# Fitting a helical minibinder to CutA

A surface rich in alanine offers a binder little to grip, and any carboxylates or backbone carbonyls along its edge need polar partners if they are to give up water. That is the problem at this site on CutA, the divalent cation tolerance protein from Nocardia, where helices meet loops. The structures and binding effects described here all come from computation; none has been measured in a laboratory.

Target sequence: MSTEVWSITTTTPTEEAAVAIADAAVAGRLAGAAWVSGPLQSSWWHLGESGHGSEWKVELRTTTALRDQLAACIKDLHPWDNPELTGTRIEWCLDEYRQWIEKSTGAPE

Starting binder, 71 residues: SNEEHERVVDEYIARIEALIEAGDLSAAEEAKVEGFQWIAVNVGDVALMRRLGRKSKARKREFRERKAAQQ

Computed backbone of the complex, before any changes:
């Protein structure tokens, strides 16, 4: 229900873009936490050929209530028009962690 | 003040749009990230960040469409 925690993931072509997304999401209280990792070697298929590149990953924690707003914010900030932007509902987490995410997102109590 | 914050954001938008029109898309992206960081530190207003992002993406899309039409 509204207490479900989601993991949201996107990747960016630069570290600076990844940090901007992570910081904006947390500062805007759309995510309770965010992590930037990279550079990551990426592999992909494009126009009949394989390709390689370097990307930075942003992983964010949010609630069901804010998931769609967070995704819209990420899309608005993202350098690409059709970025990787995926979400996974977290089936289990520590109850105290769920509570902390809830308190860290949405309107301040 | 809100007016001062919006003025600074509008200056970032203008700078980004000029860089896009000059074809320097890499510099435009750097300026956009700089603008996001400025808003995060000085204002904390996600709506302004989203406006900056939307304006930048729209101008970039328009620029690319014009270039494609000139082919």
């Amino acid at each position: 229900m509204s207490t479900e925690v989601w993991s949201i993931t996107t990747t960016t072509p630069t570290e600076e873009a990844a940090v901007a997304i992570a910081d904006a999401a947390v500062a805007g209280r759309l995510a309770g936490a965010a992590w930037v990792s990279g550079p990551l070697q990426s592999s992909w298929w494009h126009l009949g050929e394989s390709g390689h590149g370097s990307e930075w990953k942003v992983e964010l924690r949010t609630t069901t209530a804010l998931r769609d707003q967070l995704a819209a914010c990420i899309k608005d900030l993202h350098p690409w028009d059709n970025p990787e932007l995926t979400g996974t509902r977290i089936e289990w987490c520590l109850d105290e962690y769920r509570q902390w995410i809830e308190k860290s997102t949405g309107a301040p109590e | 003040s809100n007016e001062e914050h919006e003025r600074v954001v509008d200056e970032y938008i203008a700078r980004i749009e000029a860089l896009i029109e000059a074809g320097d898309l890499s510099a435009a992206e750097e300026a956009k990230v700089e603008g996001f960081q400025w808003i995060a530190v000085n204002v904390g207003d996600v709506a302004l960040m989203r406006r900056l992002g939307r304006k930048s993406k729209a101008r970039k899309r328009e620029f690319r469409e014009r270039k494609a039409a000139q082919q």

The starting design has no reliably modelled position on CutA. Each trial edits the best design so far, called the template, and is judged against it. Edited residues always belong to the binder.

## The helical scaffold and its contact face

Trial 1 changes isoleucine 13 to leucine, and predicted binding is stronger. The binder now settles into a credible pose, although Leu13, in helix 1, makes no persistent contact with CutA. Leucine suits a helix better than β-branched isoleucine, so the benefit may come through the binder's own fold. Leu13 enters the template.

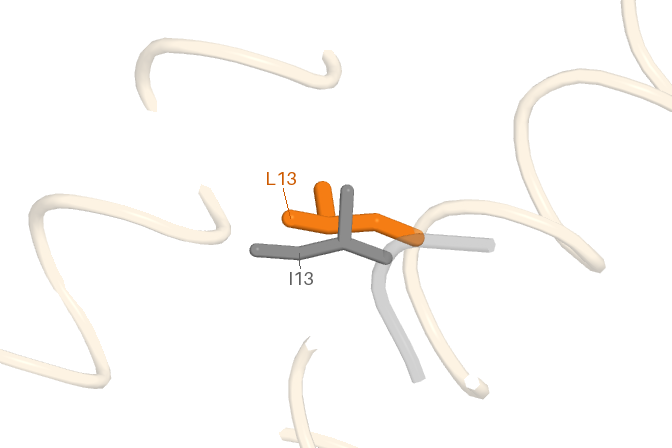
Isoleucine 13 to leucine, with the old side chain gray and the new one orange; target residues, blue in the close-ups, are too distant to appear here. Here and below, any dashes link polar atoms that lie close in one sampled model; the discussion ignores those that don't recur across predictions.

Trial 2 combines phenylalanine 36 to tyrosine with arginine 50 to proline. Predicted binding is much weaker. In the template, Phe36 in helix 2 rests on the target's Ala20 and Leu77, while Arg50 in helix 3 lies along target Ala72, Cys73, Asp76 and Leu77, forming a salt bridge with the aspartate. The variant has no dependable pose. A hydroxyl in a nonpolar patch and a proline within a helix are both plausible liabilities, and their effects cannot be separated.

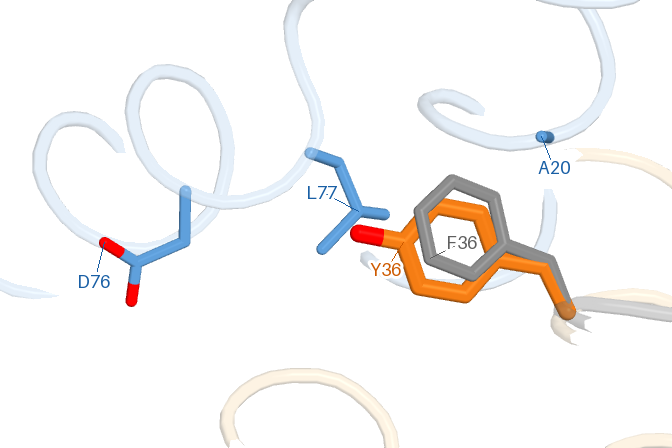
Phenylalanine 36 to tyrosine, overlaid on the earlier pose beside target Ala20, Asp76 and Leu77.

Trial 3, leucine 25 to phenylalanine, leaves predicted binding essentially unchanged. Neither side chain at this helix 2 position stays in touch with CutA, so the ring apparently has nothing to add. The template keeps Leu25.

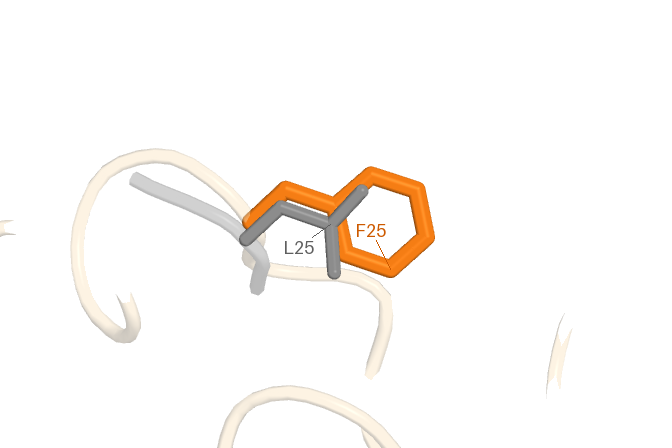
Leucine 25 to phenylalanine, with no target residue near enough to draw.

## Helix 2 and its neighbours in helix 3

In trial 4, glutamate 29 to methionine is predicted to impair binding. Glu29, in helix 2, leans against the target's loop residue Pro79. Methionine might seem a natural partner for a proline ring, yet the binder's placement becomes uncertain, which that contact alone does not explain.

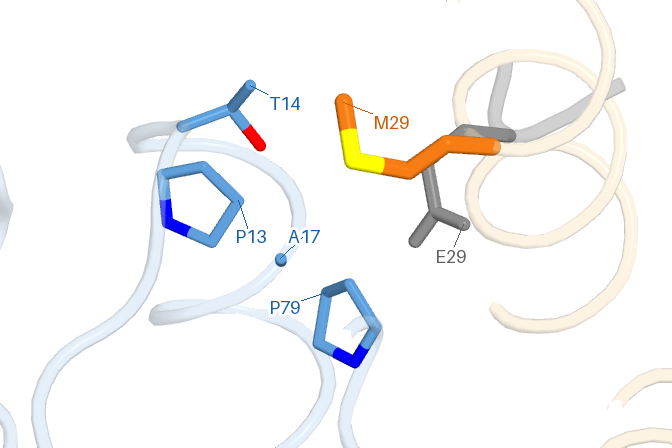
Glutamate 29 to methionine, near target Pro13, Thr14, Ala17 and Pro79.

Trial 5 pairs valine 33 to histidine with valine 46 to tryptophan, and predicted binding is far weaker. Val33 in helix 2 touches target Glu16, and Val46 in helix 3 sits against target Gly28. With both replaced, no convincing pose remains. The rings may be too bulky where helices approach closely, though either edit could be responsible.

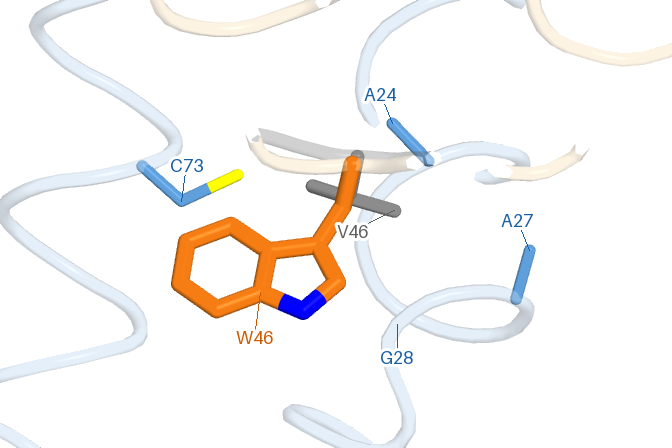
Valine 46 to tryptophan, superimposed on the earlier pose with target Ala24, Ala27, Gly28 and Cys73.

With glutamate 29 to serine, in trial 6, predicted binding is weaker. Serine is polar but uncharged, and probably too short to cover the target's Pro79 as glutamate does. The complex is no longer well defined.

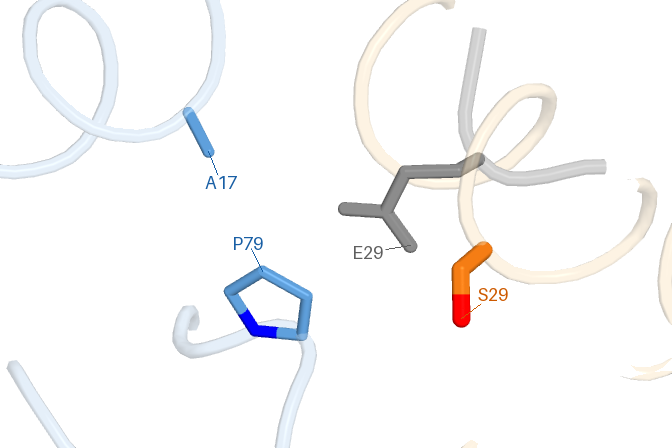
Glutamate 29 to serine, beside target Ala17 and Pro79.

Trial 7 makes glutamate 29 to methionine together with arginine 61 to lysine, and the pair is predicted to impair binding. The template's Glu29 meets target Pro79, and its Arg61, in helix 3, forms a salt bridge with target Asp81. The variant cannot be placed reliably. Since Met29 alone has a similar effect, this says little about lysine, which keeps the positive charge.

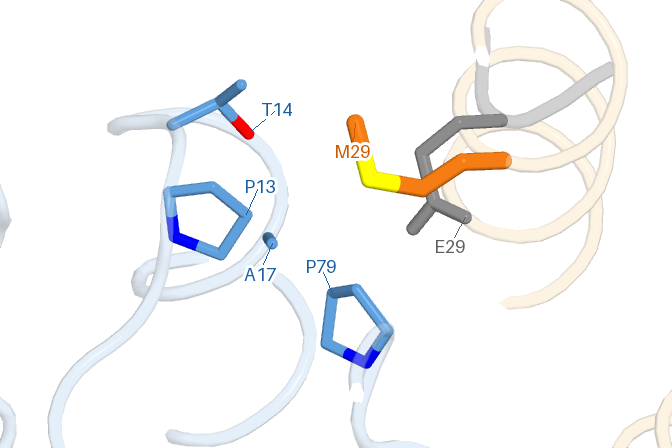
Glutamate 29 to methionine, shown with target Pro13, Thr14, Ala17 and Pro79.

Trial 8 changes glutamate 29 to glutamine, giving weaker predicted binding. Glutamine has nearly the same shape and should be able to reach target Pro79, yet the pose becomes doubtful. This points toward a role for the carboxylate, although Glu29 shows no salt bridge to CutA.

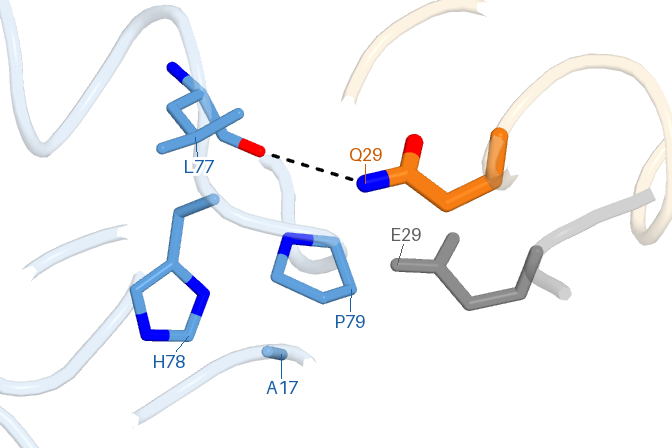
Glutamate 29 to glutamine, among target Ala17, Leu77, His78 and Pro79.

## Around the target's Asp76 and the adjoining loop

Trial 9 joins phenylalanine 36 to methionine with arginine 54 to glutamate, and is predicted to impair binding severely. Phe36 covers target Ala20 and Leu77; Arg54, in helix 3, lies against target Asp76 and pairs with its charge. No stable placement emerges for the variant. Putting a carboxylate opposite an aspartate is a likely cost, but losing the ring may also contribute.

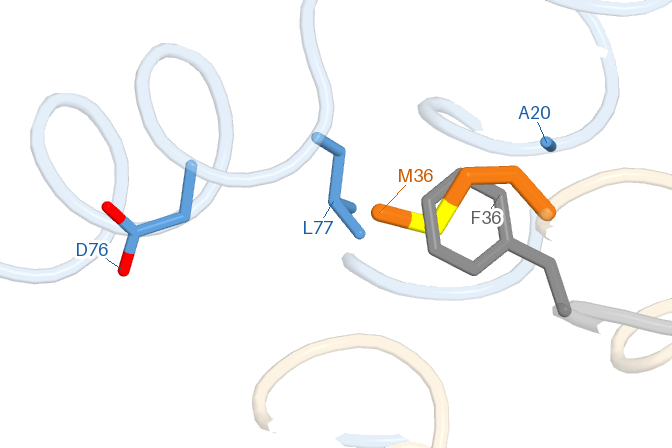
Phenylalanine 36 to methionine, next to target Ala20, Asp76 and Leu77.

Trial 10 is arginine 54 to histidine, and predicted binding is weaker. Histidine is shorter and mostly uncharged at neutral pH, making it a poor stand-in for the salt bridge to target Asp76. The pose loses its definition, suggesting that this position needs reach and positive charge.

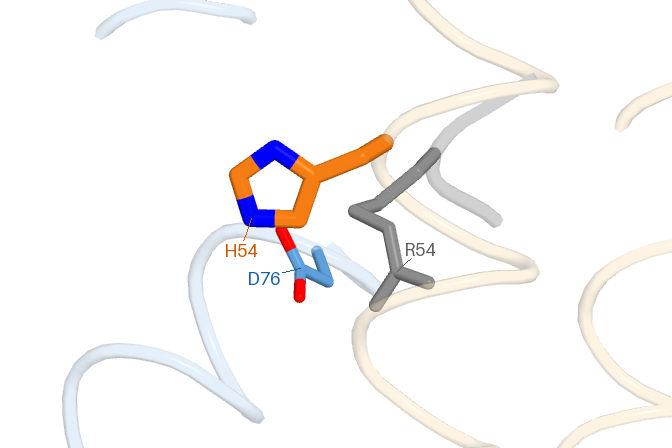
Arginine 54 to histidine, opposite target Asp76.

Glutamate 29 to asparagine, in trial 11, is predicted to impair binding. The binder again lacks a trustworthy pose. Asparagine offers less reach toward target Pro79, but the feature it shares with methionine, serine and glutamine is the missing negative charge, which might matter to the binder's own structure.

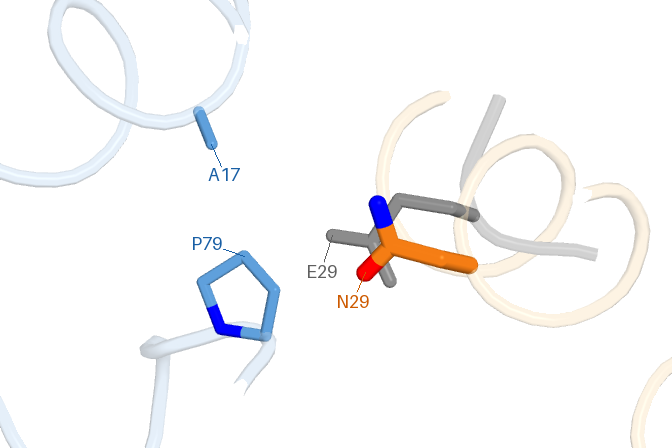
Glutamate 29 to asparagine, near target Ala17 and Pro79.

Trial 12 makes arginine 50 to glutamate and arginine 54 to glutamine. Predicted binding is very much weaker. Both arginines form salt bridges with target Asp76, and Arg50 also covers its neighbours on the target helix. The variant has no clear docking position, plausibly because the aspartate now faces an acid and a neutral amide.

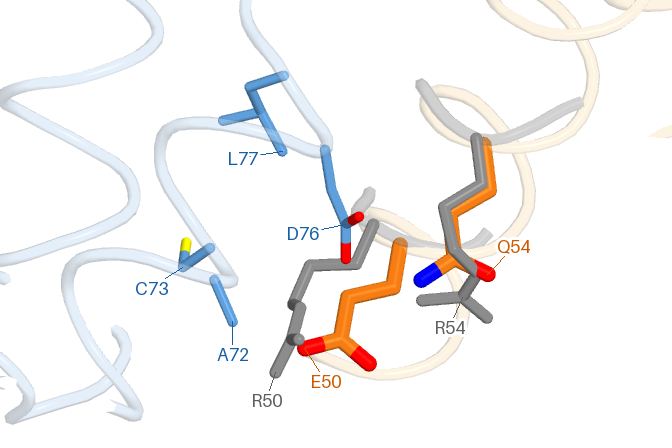
Arginine 50 to glutamate and arginine 54 to glutamine, laid over the earlier pose with target Ala72, Cys73, Asp76 and Leu77.

Trial 13 couples glutamate 29 to proline with arginine 50 to glutamine, and predicted binding is far weaker. The edits replace the side chains that meet target Pro79 and Asp76, and the arrangement of the complex becomes uncertain. Proline may distort helix 2 and glutamine cannot form a salt bridge, but the loss cannot be assigned to either.

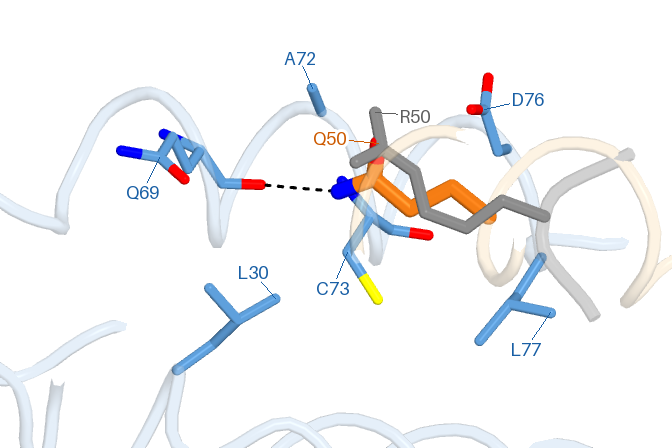
Arginine 50 to glutamine, with target Leu30, Gln69, Ala72, Cys73, Asp76 and Leu77.

In trial 14, lysine 57 to glutamine is predicted to impair binding greatly. From helix 3, Lys57 hydrogen bonds to the backbone of target Lys75, His78 and Trp80 and lies against Asp81. Carbonyls clustered where a helix ends make a good site for an ammonium group. Glutamine, shorter and neutral, presumably cannot fill that role, and no reliable pose survives. The template still carries only the Leu13 edit.

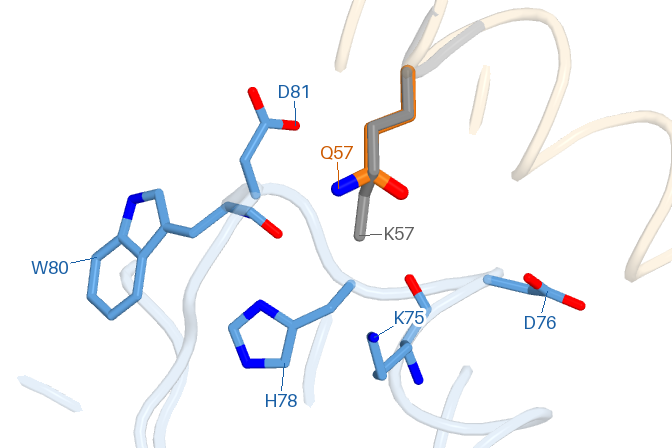
Lysine 57 to glutamine, placed on the earlier pose among target Lys75, Asp76, His78, Trp80 and Asp81.

## From the target's Pro79 to Cys73

Trial 15 changes lysine 32 to methionine, and predicted binding is much stronger. Lys32, in helix 2, only grazes target Leu77, His78 and Pro79, whereas Met32 settles against Pro79. A flexible nonpolar chain can probably cover the ring without the cost of stripping water from a charge.

Contacts shift elsewhere too. The binder's Val33 reaches target Ala17, Lys60 hydrogen bonds to the backbone of target Pro79, and Arg64 forms a salt bridge with target Asp81, while Val46 leaves target Gly28. Met32 joins the template.

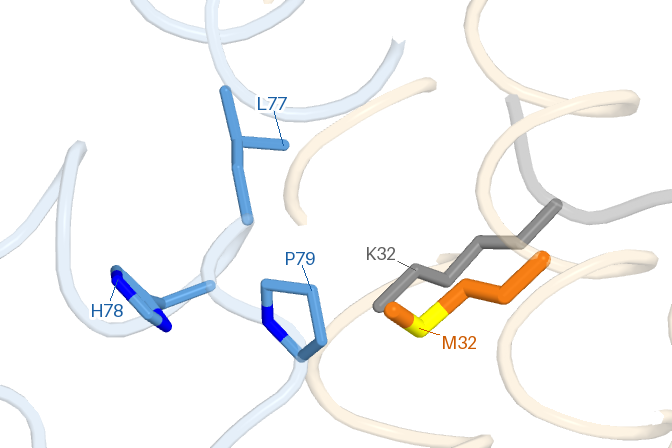
Lysine 32 to methionine, beside target Leu77, His78 and Pro79.

Trial 16 combines phenylalanine 36 to isoleucine with valine 46 to leucine, and is predicted to improve binding. Ile36 keeps the contact with target Leu77 but gives up Ala20, which the binder's Gln37 now touches. Position 46 moves from target Ala24 and Ala27 to Cys73. The binder's Lys57 also trades its backbone hydrogen bond to target Trp80 for one to Asp76. Shrinking one side chain while lengthening another may let the helices sit more snugly. Both edits pass into the template.

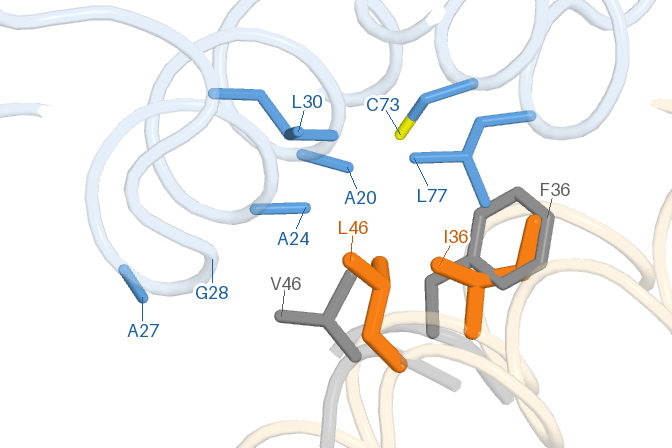
Valine 46 to leucine and phenylalanine 36 to isoleucine, with target Ala20, Ala24, Ala27, Gly28, Leu30, Cys73 and Leu77.

Trial 17 makes the edit leucine 46 to valine, and predicted binding is far weaker. The side chain leaves target Cys73 and returns to Ala24 and Ala27. The binder's Gln37 slips from target Ala20 to Glu16, Val33 picks up target Pro79, and Lys57 switches back from the Asp76 backbone to that of Trp80. This isolates leucine as important alongside Ile36, probably for its longer reach. It provides no evidence that Ile36 helps on its own. Leu46 stays.

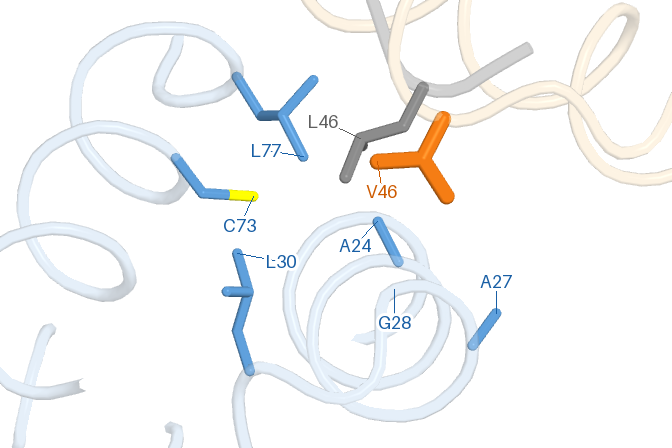
Leucine 46 to valine, among target Ala24, Ala27, Gly28, Leu30, Cys73 and Leu77.

Trial 18 pairs asparagine 2 to arginine with arginine 50 to methionine, and predicted binding is weaker. Position 2, in helix 1, has no lasting contact with CutA before or after. Met50 still lies on target Cys73 and Asp76, but loses the Leu77 contact and the salt bridge to Asp76. That is the likelier cause, though an indirect effect of Arg2 is not excluded. Neither edit is kept.

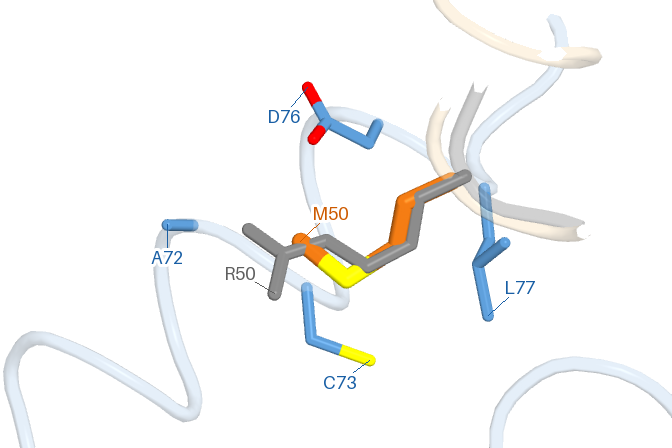
Arginine 50 to methionine, against target Ala72, Cys73, Asp76 and Leu77.

## The interface as a whole

The best design is the template from trial 16, carrying Leu13, Met32, Ile36 and Leu46. Its interface is modelled with confidence, and its predicted binding is far stronger than that of the start.

Final binder: SNEEHERVVDEYLARIEALIEAGDLSAAEEAMVEGIQWIAVNVGDLALMRRLGRKSKARKREFRERKAAQQ

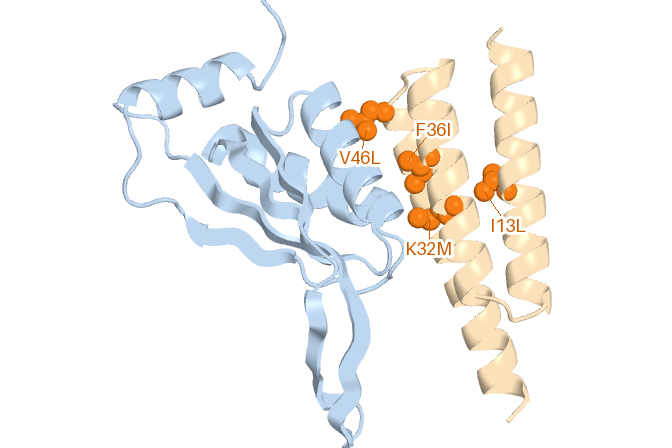
The final complex, with the target pale blue, the binder pale orange and the side chains that differ from the start as orange spheres.

The predictions favor a binder that covers CutA's nonpolar patch with moderately sized side chains: methionine at 32 on target Pro79, leucine at 46 on target Cys73 and, alongside that leucine, isoleucine at 36 on target Leu77. The binder's Val33 and Gln37 complete this face against target Glu16, Ala17 and Ala20. Glutamate is preferred at 29, for reasons its contact with target Pro79 leaves unclear, and leucine at 13 seems to help indirectly.

Along the polar edge, the predictions favor long, positively charged side chains from helix 3. Arg50 and Arg54 pair with target Asp76, and Lys57 engages the backbone of target Lys75, Asp76 and His78. Lys60 and Arg64, neither edited here, reach the target's Pro79 backbone and Asp81.

The edits to avoid, by these predictions, are neutral replacements at 29, 54 or 57, lysine at 32, and valine at 46 alongside Ile36. On the less direct evidence of paired edits, so are removing the charge at 50, acids facing target Asp76, prolines within the contact helices, and bulky rings at 33 and 46.